Designing a minibinder against a SpoIIAA-like protein

The target is a SpoIIAA-like protein from Reichenbachiellaceae, possibly one domain of a longer chain. Its sequence is: MAGYSLINHKGKEILYVDYTGMGKDEILKVMDDATAYALELNRPMLRLSNMTDVFAVKEVVEKAKESGKTTNHLTIKRAAVGITGAKKVLFNAFNRFSGNNTRAFDSVDDAKDWLVI

The starting design is an 85-residue minibinder: QERFTEEQADNIVELLLLLLDDEREKRAIRRAYRVLKRAKRRRRGGRRAQRAARDILREAFGDNEEETEFALDLLVNIADRLEDQ

Here is the predicted structure of the unmutated complex.
């Protein structure tokens, strides 16, 4: 299962990563694979992540920081869904301290609409 | 609002430290968190604890008032979610 894809929304391309239903090892692998794919494309992109089942552990936080550092120069806008509870605390800190400007939405559809503005 | 066990809250703070590169800042966050946690567990001295935590954070973050207040708010939010014991 690739866990990521390029989708088209209102004529604009979005790199969509969906972690739902995945355990830690799968999340880490998809994160690596999506990062490699973004670097291979090597062009400006809109990005969306479904974080619903992503849980806050050291390995995931470290890899998210690394992925952000290596691909931030390619990211026009980034949105996330599934940011609730303890994840919200870490999400806010990640944005502030890592310089990441990811915006959280309640639904994939709202996120897609914002991304193409 | 989701509540945290002490272990869960402690773990969240340790994860926050991964987002920082400066060891002085990391130590300040740990110290400020312990001050806020102690006040929450005792159910008193919250205002005094927040002032002490702010002073600890300000020492590490220097003149960056915005970062100091953000860090303080983050730690207060975590401490406020602690379960009663």
């Amino acid at each position: 299962m690739a866990g990521y894809s390029l989708i088209n929304h209102k004529g604009k391309e979005i790199l969509y990563v969906d972690y739902t239903g995945m355990g830690k090892d799968e999340i880490l692998k998809v994160m690596d694979d999506a990062t490699a794919y973004a670097l291979e494309l090597n062009r400006p992109m809109l990005r969306l992540s479904n974080m619903t089942d992503v849980f806050a552990v050291k390995e995931v936080v470290e890899k998210a920081k690394e992925s952000g550092k290596t691909t931030n120069h390619l990211t026009i806008k980034r949105a996330a869904v599934g940011i609730t509870g303890a994840k919200k605390v870490l999400f806010n800190a990640f944005n502030r301290f890592s310089g990441n400007n990811t915006r959280a939405f309640d639904s994939v559809d709202d996120a897609k609409d914002w991304l193409v503005i | 609002q989701e509540r945290f066990t002490e272990e869960q809250a402690d773990n969240i703070v340790e994860l926050l430290l991964l987002l920082l590169d400066d060891e002085r800042e990391k130590r300040a966050i740990r110290r400020a968190y312990r001050v806020l946690k102690r006040a929450k567990r005792r159910r008193r001295g919250g205002r005094r604890a927040q002032r002490a935590a702010r002073d600890i954070l300000r020492e590490a973050f220097g003149d960056n008032e915005e970062e100091t207040e953000f860090a303080l708010d983050l730690l207060v939010n975590i401490a406020d979610r602690l379960e009663d014991q």

The site is mostly helical. The target's V61, V89, L90, A93, F94 and F97 offer a hydrophobic surface, accompanied by the charged K58, E62, K65 and R96. The binder meets it mainly with helices 1 and 4 and nearby loops. All structures and outcomes here come from computed predictions of the interface, and no affinity has been measured.

Are the binder mutations L19I and E25Q likely to hurt the interaction? No, they are predicted to help greatly. In helix 1, I19 keeps leucine's contacts with the target's A93 and F94, leaves F97 and gains a backbone hydrogen bond to K65. The binder's L15, L20 and F61 gain contacts with the target's V61, K65 and F97, respectively, although a salt bridge to the target's R96 goes. Position 25, in helix 2, makes no lasting contact either way, so a better fit of the beta-branched isoleucine is a plausible but unisolated cause. Both mutations enter the running best.

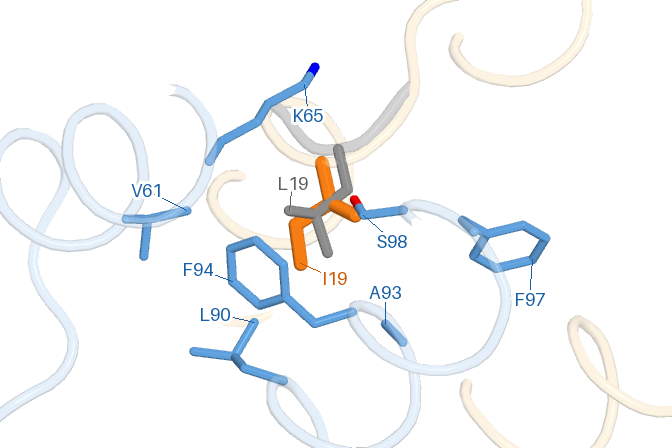
L19I is shown near the target's K65, A93, F94 and F97, with the old side chain gray, the new one orange and target residues blue. In every panel, a dashed line is a polar contact in that particular model; the text counts only contacts that most of the models share.

Do L15V and I29Y make the binder bind better? No, predicted binding is far worse, and the complex cannot be modelled reliably. L15, in helix 1, had rested against the target's A56, V57, K58, V61 and L90, which valine may be too short to span. I29, in helix 2, had no steady contact, but a bulky tyrosine there could disturb the binder's fold.

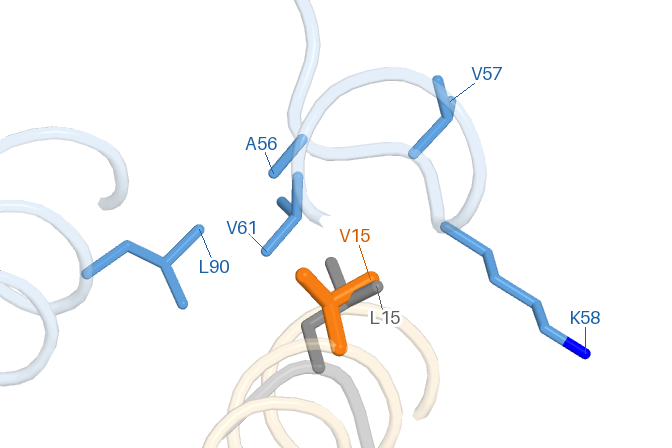
L15V is shown beside the target's A56, V57, K58, V61 and L90.

What do I19E and F70L do to affinity? Predicted affinity falls sharply, with no dependable placement of the binder. Glutamate brings a charge to where I19 met the target's nonpolar A93 and F94. In helix 4, leucine replaces a ring that covered the target's N92, A93, R96 and F97. Either change could be costly.

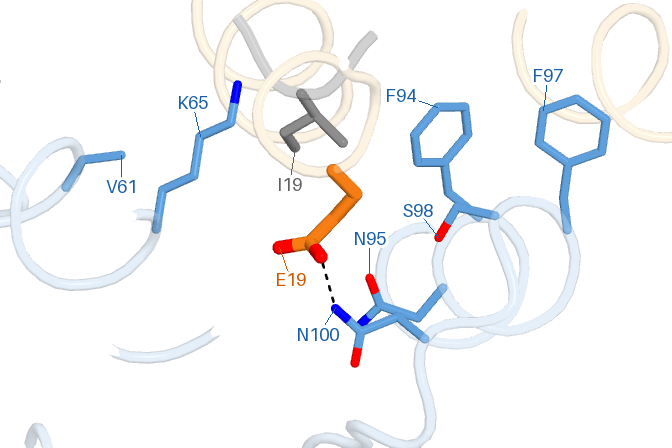
I19E is shown near the target's V61, K65, F94 and F97.

Is the design with L18A and I19L an upgrade or a downgrade? A predicted downgrade. In helix 1, A18 keeps the target's V61 but gives up K58 and a backbone hydrogen bond to K65. L19 retains isoleucine's contacts and adds the target's V61, yet the binder's L20 loses its bond to K65 and its F61 leaves the target's F97. Those two contacts arrived with I19, hinting that the reversal matters.

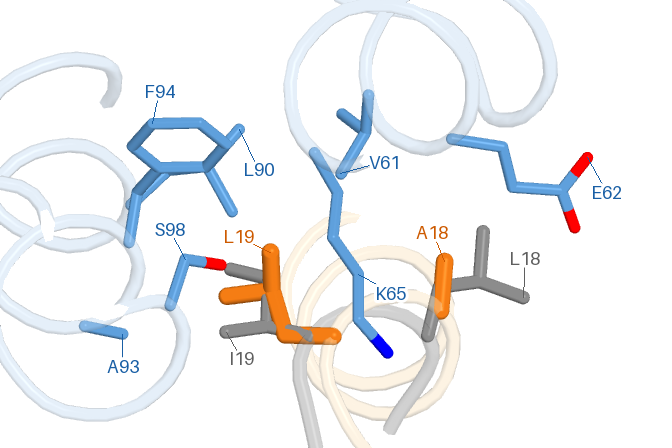
L18A and I19L are shown with the target's V61, K65, A93 and F94.

Are I19W and F70E likely to hurt the interaction? Yes, the predicted harm is large, and no trustworthy arrangement emerges. Tryptophan may be too bulky for isoleucine's place against the target's A93 and F94, while glutamate replaces the broad aromatic surface of the binder's F70 with a charge.

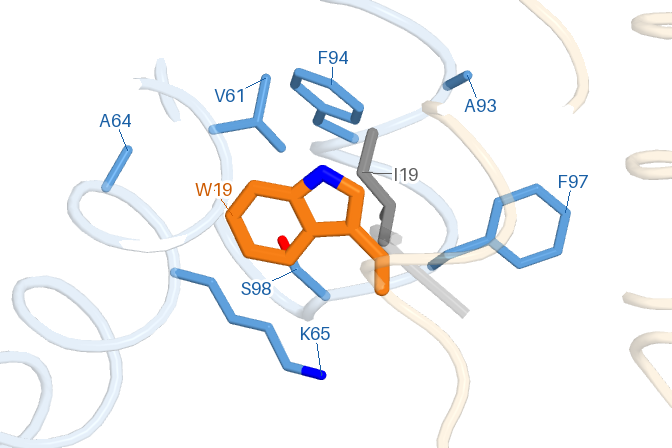
I19W is shown among the target's V61, K65, A93, F94 and F97.

Do L18E and D21E improve binding? No, it is predicted to be worse. E18 keeps leucine's contacts but sits close to the target's E62, where like charges probably repel. In the adjoining binder loop, E21 keeps aspartate's salt bridge to the target's K65 and adds one to K69. Meanwhile, the binder's L15 and L20 lose their respective contacts with the target's V61 and K65.

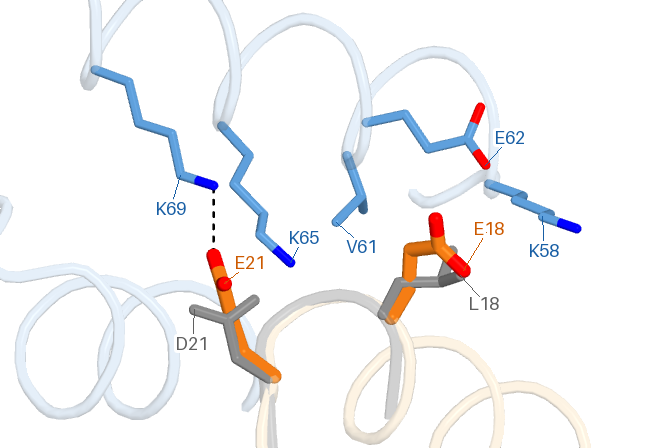
L18E and D21E are shown with the target's K58, E62, K65 and K69.

How do F61Y and L74I affect affinity? Computed affinity drops steeply. In helix 3, F61 lay against the target's F97, which the more polar tyrosine only grazes. In helix 4, I74 keeps the target's A93 and adds F97. The binder's L15 and L18 both lose the target's V61, suggesting that these modest substitutions shift how helix 1 sits.

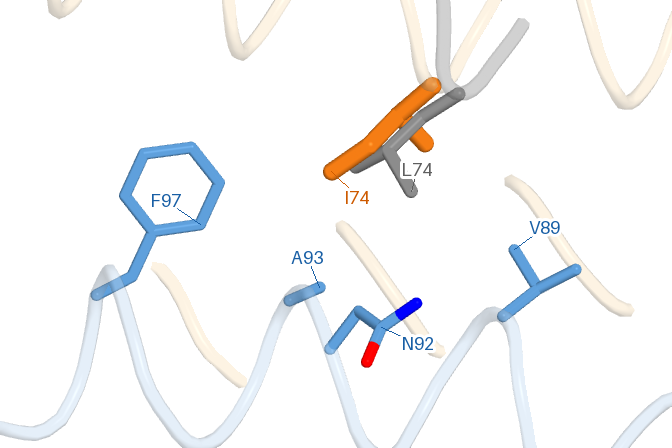
L74I is shown near the target's V89, N92, A93 and F97.

Are E2T, L18D and F61M together an upgrade or a downgrade? A large predicted downgrade, with no reliable complex to inspect. The loop residue E2 had hydrogen-bonded to the backbone of the target's A86, and threonine is shorter. Aspartate again puts an acid near the target's E62, and methionine removes an aromatic partner of its F97. Any of these could contribute.

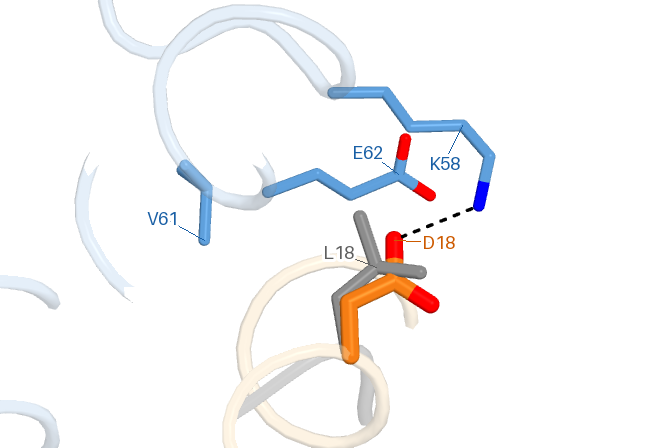
L18D is shown beside the target's K58, V61 and E62.

Would E2Y and D21E hurt the interaction? Yes, they are expected to weaken it. Y2 trades the hydrogen bond to the target's A86 backbone for one to G85, and rests against that residue. E21 again pairs with the target's K69 as well as K65. These contacts do not explain the decline.

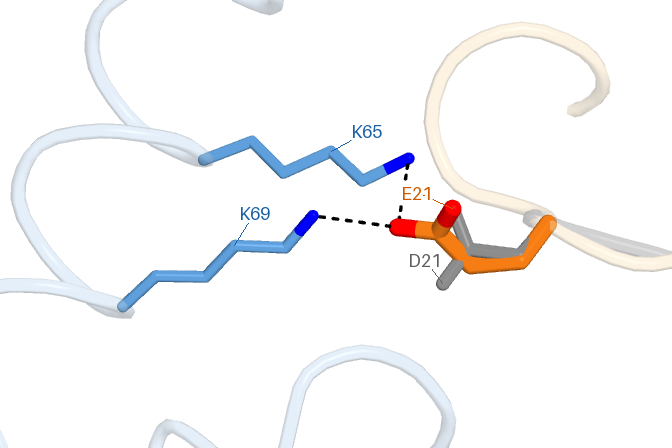
D21E is shown with the target's K65 and K69.

Does the binder bind better with L15M and F70N? No, modelled binding is worse. The flexible M15 holds the target's V57, K58 and L90 but misses A56 and V61. N70 touches the target's R96 and makes a backbone hydrogen bond with it, but loses N92, A93 and F97. Reduced nonpolar coverage is the likely cost.

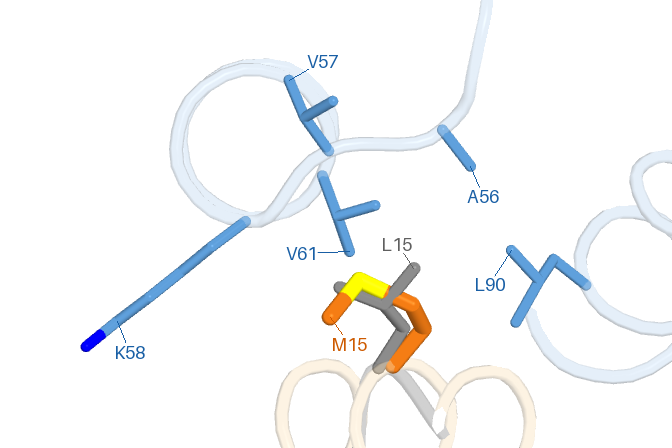
L15M is shown against the target's A56, V57, K58, V61 and L90.

What is the effect of I19L and F70Q on affinity? Predicted affinity decreases greatly. L19 adds the target's V61, but binder positions 19 and 20 both lose their backbone hydrogen bonds to K65. Of phenylalanine's target partners, Q70 keeps only R96, suggesting that a polar amide is a poor substitute for the ring.

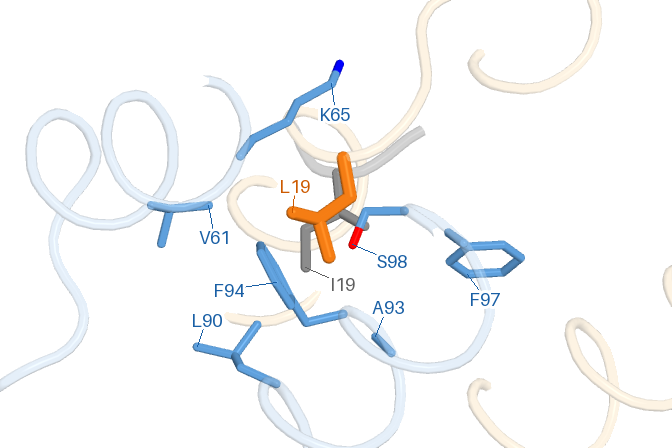
I19L is shown near the target's V61, K65, A93 and F94.

Is the design with F4L, L15V and E83A a step up or down? A step down, by prediction. In the opening loop, L4 loses phenylalanine's steady contact with the target's A86. V15 keeps the target's K58, V61 and L90 but no longer reaches A56 or V57, consistent with its being too short. Binder loop position 83 has no lasting contact before or after. The three effects cannot be separated here.

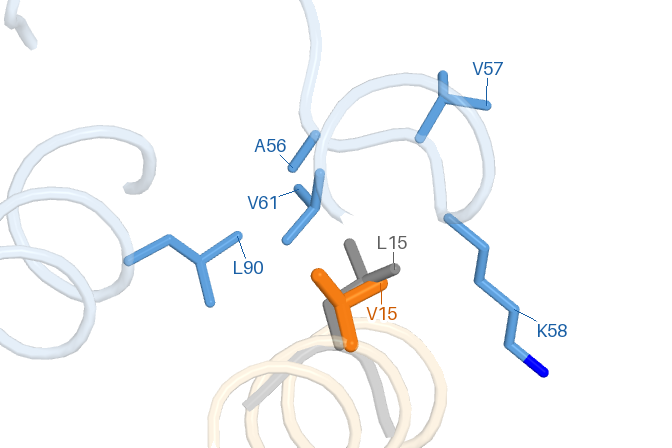
L15V is shown with the target's A56, V57, K58, V61 and L90.

Are L15Q and L20K likely to harm binding? Yes, the predicted loss is severe, and the binder's placement becomes uncertain. Glutamine makes position 15 polar against a largely hydrophobic patch. Lysine replaces a loop leucine that touched the target's F97 and hydrogen-bonded through the backbone to K65, whose positive charge might repel it.

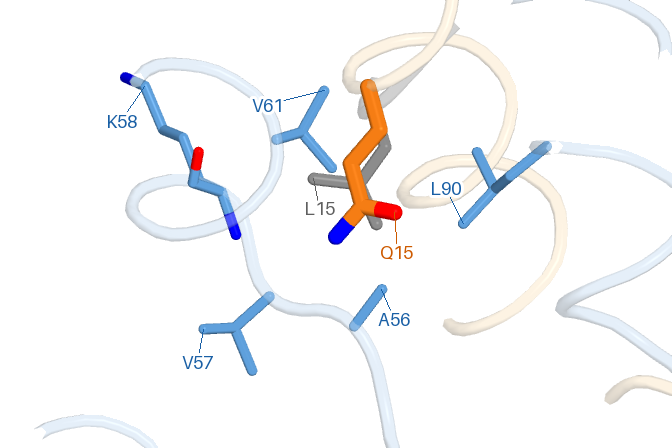
L15Q is shown near the target's A56, V57, K58, V61 and L90.

Do E66D and F70Y strengthen binding? No, computed binding is weaker. Position 66, in helix 4, only brushes the target's R96 with either acid. Y70 hydrogen-bonds to the backbone of the target's N92 and retains R96 and F97, but no longer nestles against N92 and A93. The new bond may not repay that lost packing.

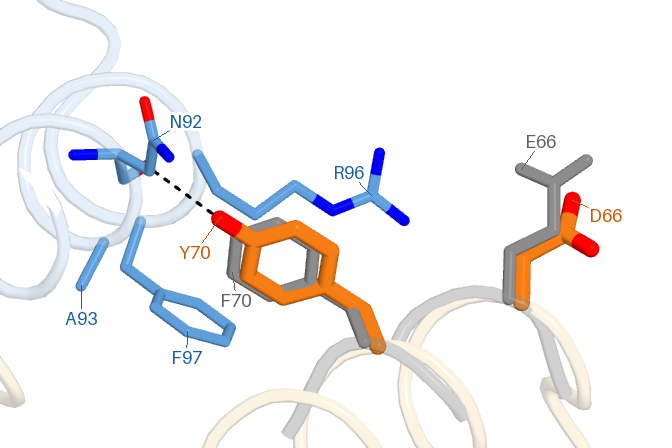
E66D and F70Y are shown with the target's N92, A93, R96 and F97.

How does affinity respond to F4L, A71S and I78V? Predicted affinity increases. This time L4 keeps the target's A86. In helix 4, V78 keeps the target's V89, and S71 grazes F97 where alanine had no steady contact. The binder's L74 and N77 gain the target's V89 and its E2 gains G85, although its L20 loses the bond to K65. Smaller side chains at 4 and 78 may let this end settle closer. All three mutations join the running best.

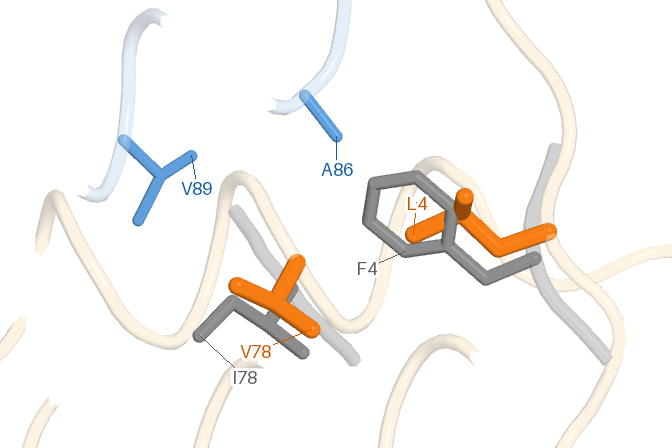
F4L and I78V are shown beside the target's A86 and V89.

Are L4Y and R81K an upgrade or a downgrade? A predicted downgrade. L4 sat against the target's A86, whereas tyrosine only skims G85, A86 and V89. In helix 4, R81 lay against the target's G85 and A86, but lysine, which lacks its flat guanidinium group, makes no lasting contact. The binder's N77 also leaves the target's V89, so this end appears to loosen.

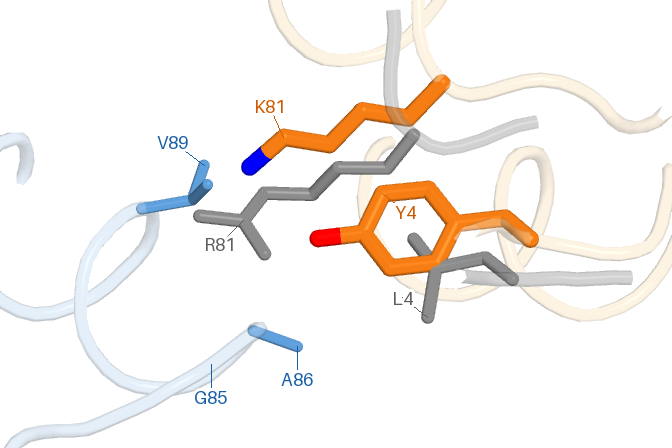
L4Y and R81K are shown near the target's G85, A86 and V89.

Are I12L and L18A likely to hurt the interaction? No, they are predicted to help, and both are kept. In helix 1, L12 touches the target's V89 as isoleucine did, while A18 again gives up K58 and K65 and keeps V61. The binder's I19 gains the target's F97, though its V78 and R81 lose V89 and G85, respectively. The contacts do not clearly explain the gain, but alanine's acceptance here suggests that I19L was the problem in the earlier pairing.

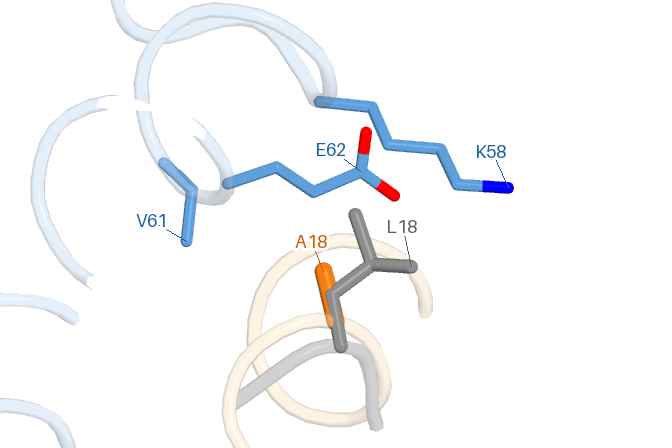
L18A is shown beside the target's K58, V61 and E62.

The best design overall carries F4L, I12L, L18A, L19I, E25Q, A71S and I78V. It has a confidently modelled interface and is predicted to bind far better than the start. Its sequence is: QERLTEEQADNLVELLLAILDDERQKRAIRRAYRVLKRAKRRRRGGRRAQRAARDILREAFGDNEEETEFSLDLLVNVADRLEDQ

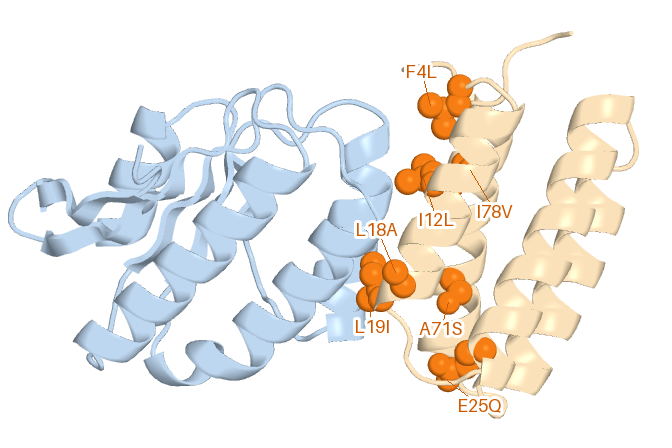
The final complex is shown with the target pale blue, the binder pale orange and the side chains that differ from the start as orange spheres.

What does this target want from a binder? The predictions favor a closely fitted hydrophobic center: leucine at binder position 15 for the target's A56, V57, K58 and L90, isoleucine at 19 for its L90, A93, F94 and F97, and phenylalanine at 70 for its N92, A93, R96 and F97. The binder's L20 and F61 also cover F97, its L12, L16 and L74 meet the target's V89, L90 and A93, and alanine suffices at 18. At the edges, the binder's E2, L4 and R81 meet the target's A86, while its D21 and E67 pair with the target's K65 and R96.

Because the mutations come in groups, advice on single positions is an inference. The predictions disfavor shorter, polar or more flexible residues at binder position 15, leucine, glutamate or tryptophan at 19, every tested replacement of F70 or F61, and acids at 18 near the target's E62. Designs that add a salt bridge at 21 or a hydrogen bond at 70 still fare worse, so the predictions favor preserving the nonpolar fit first.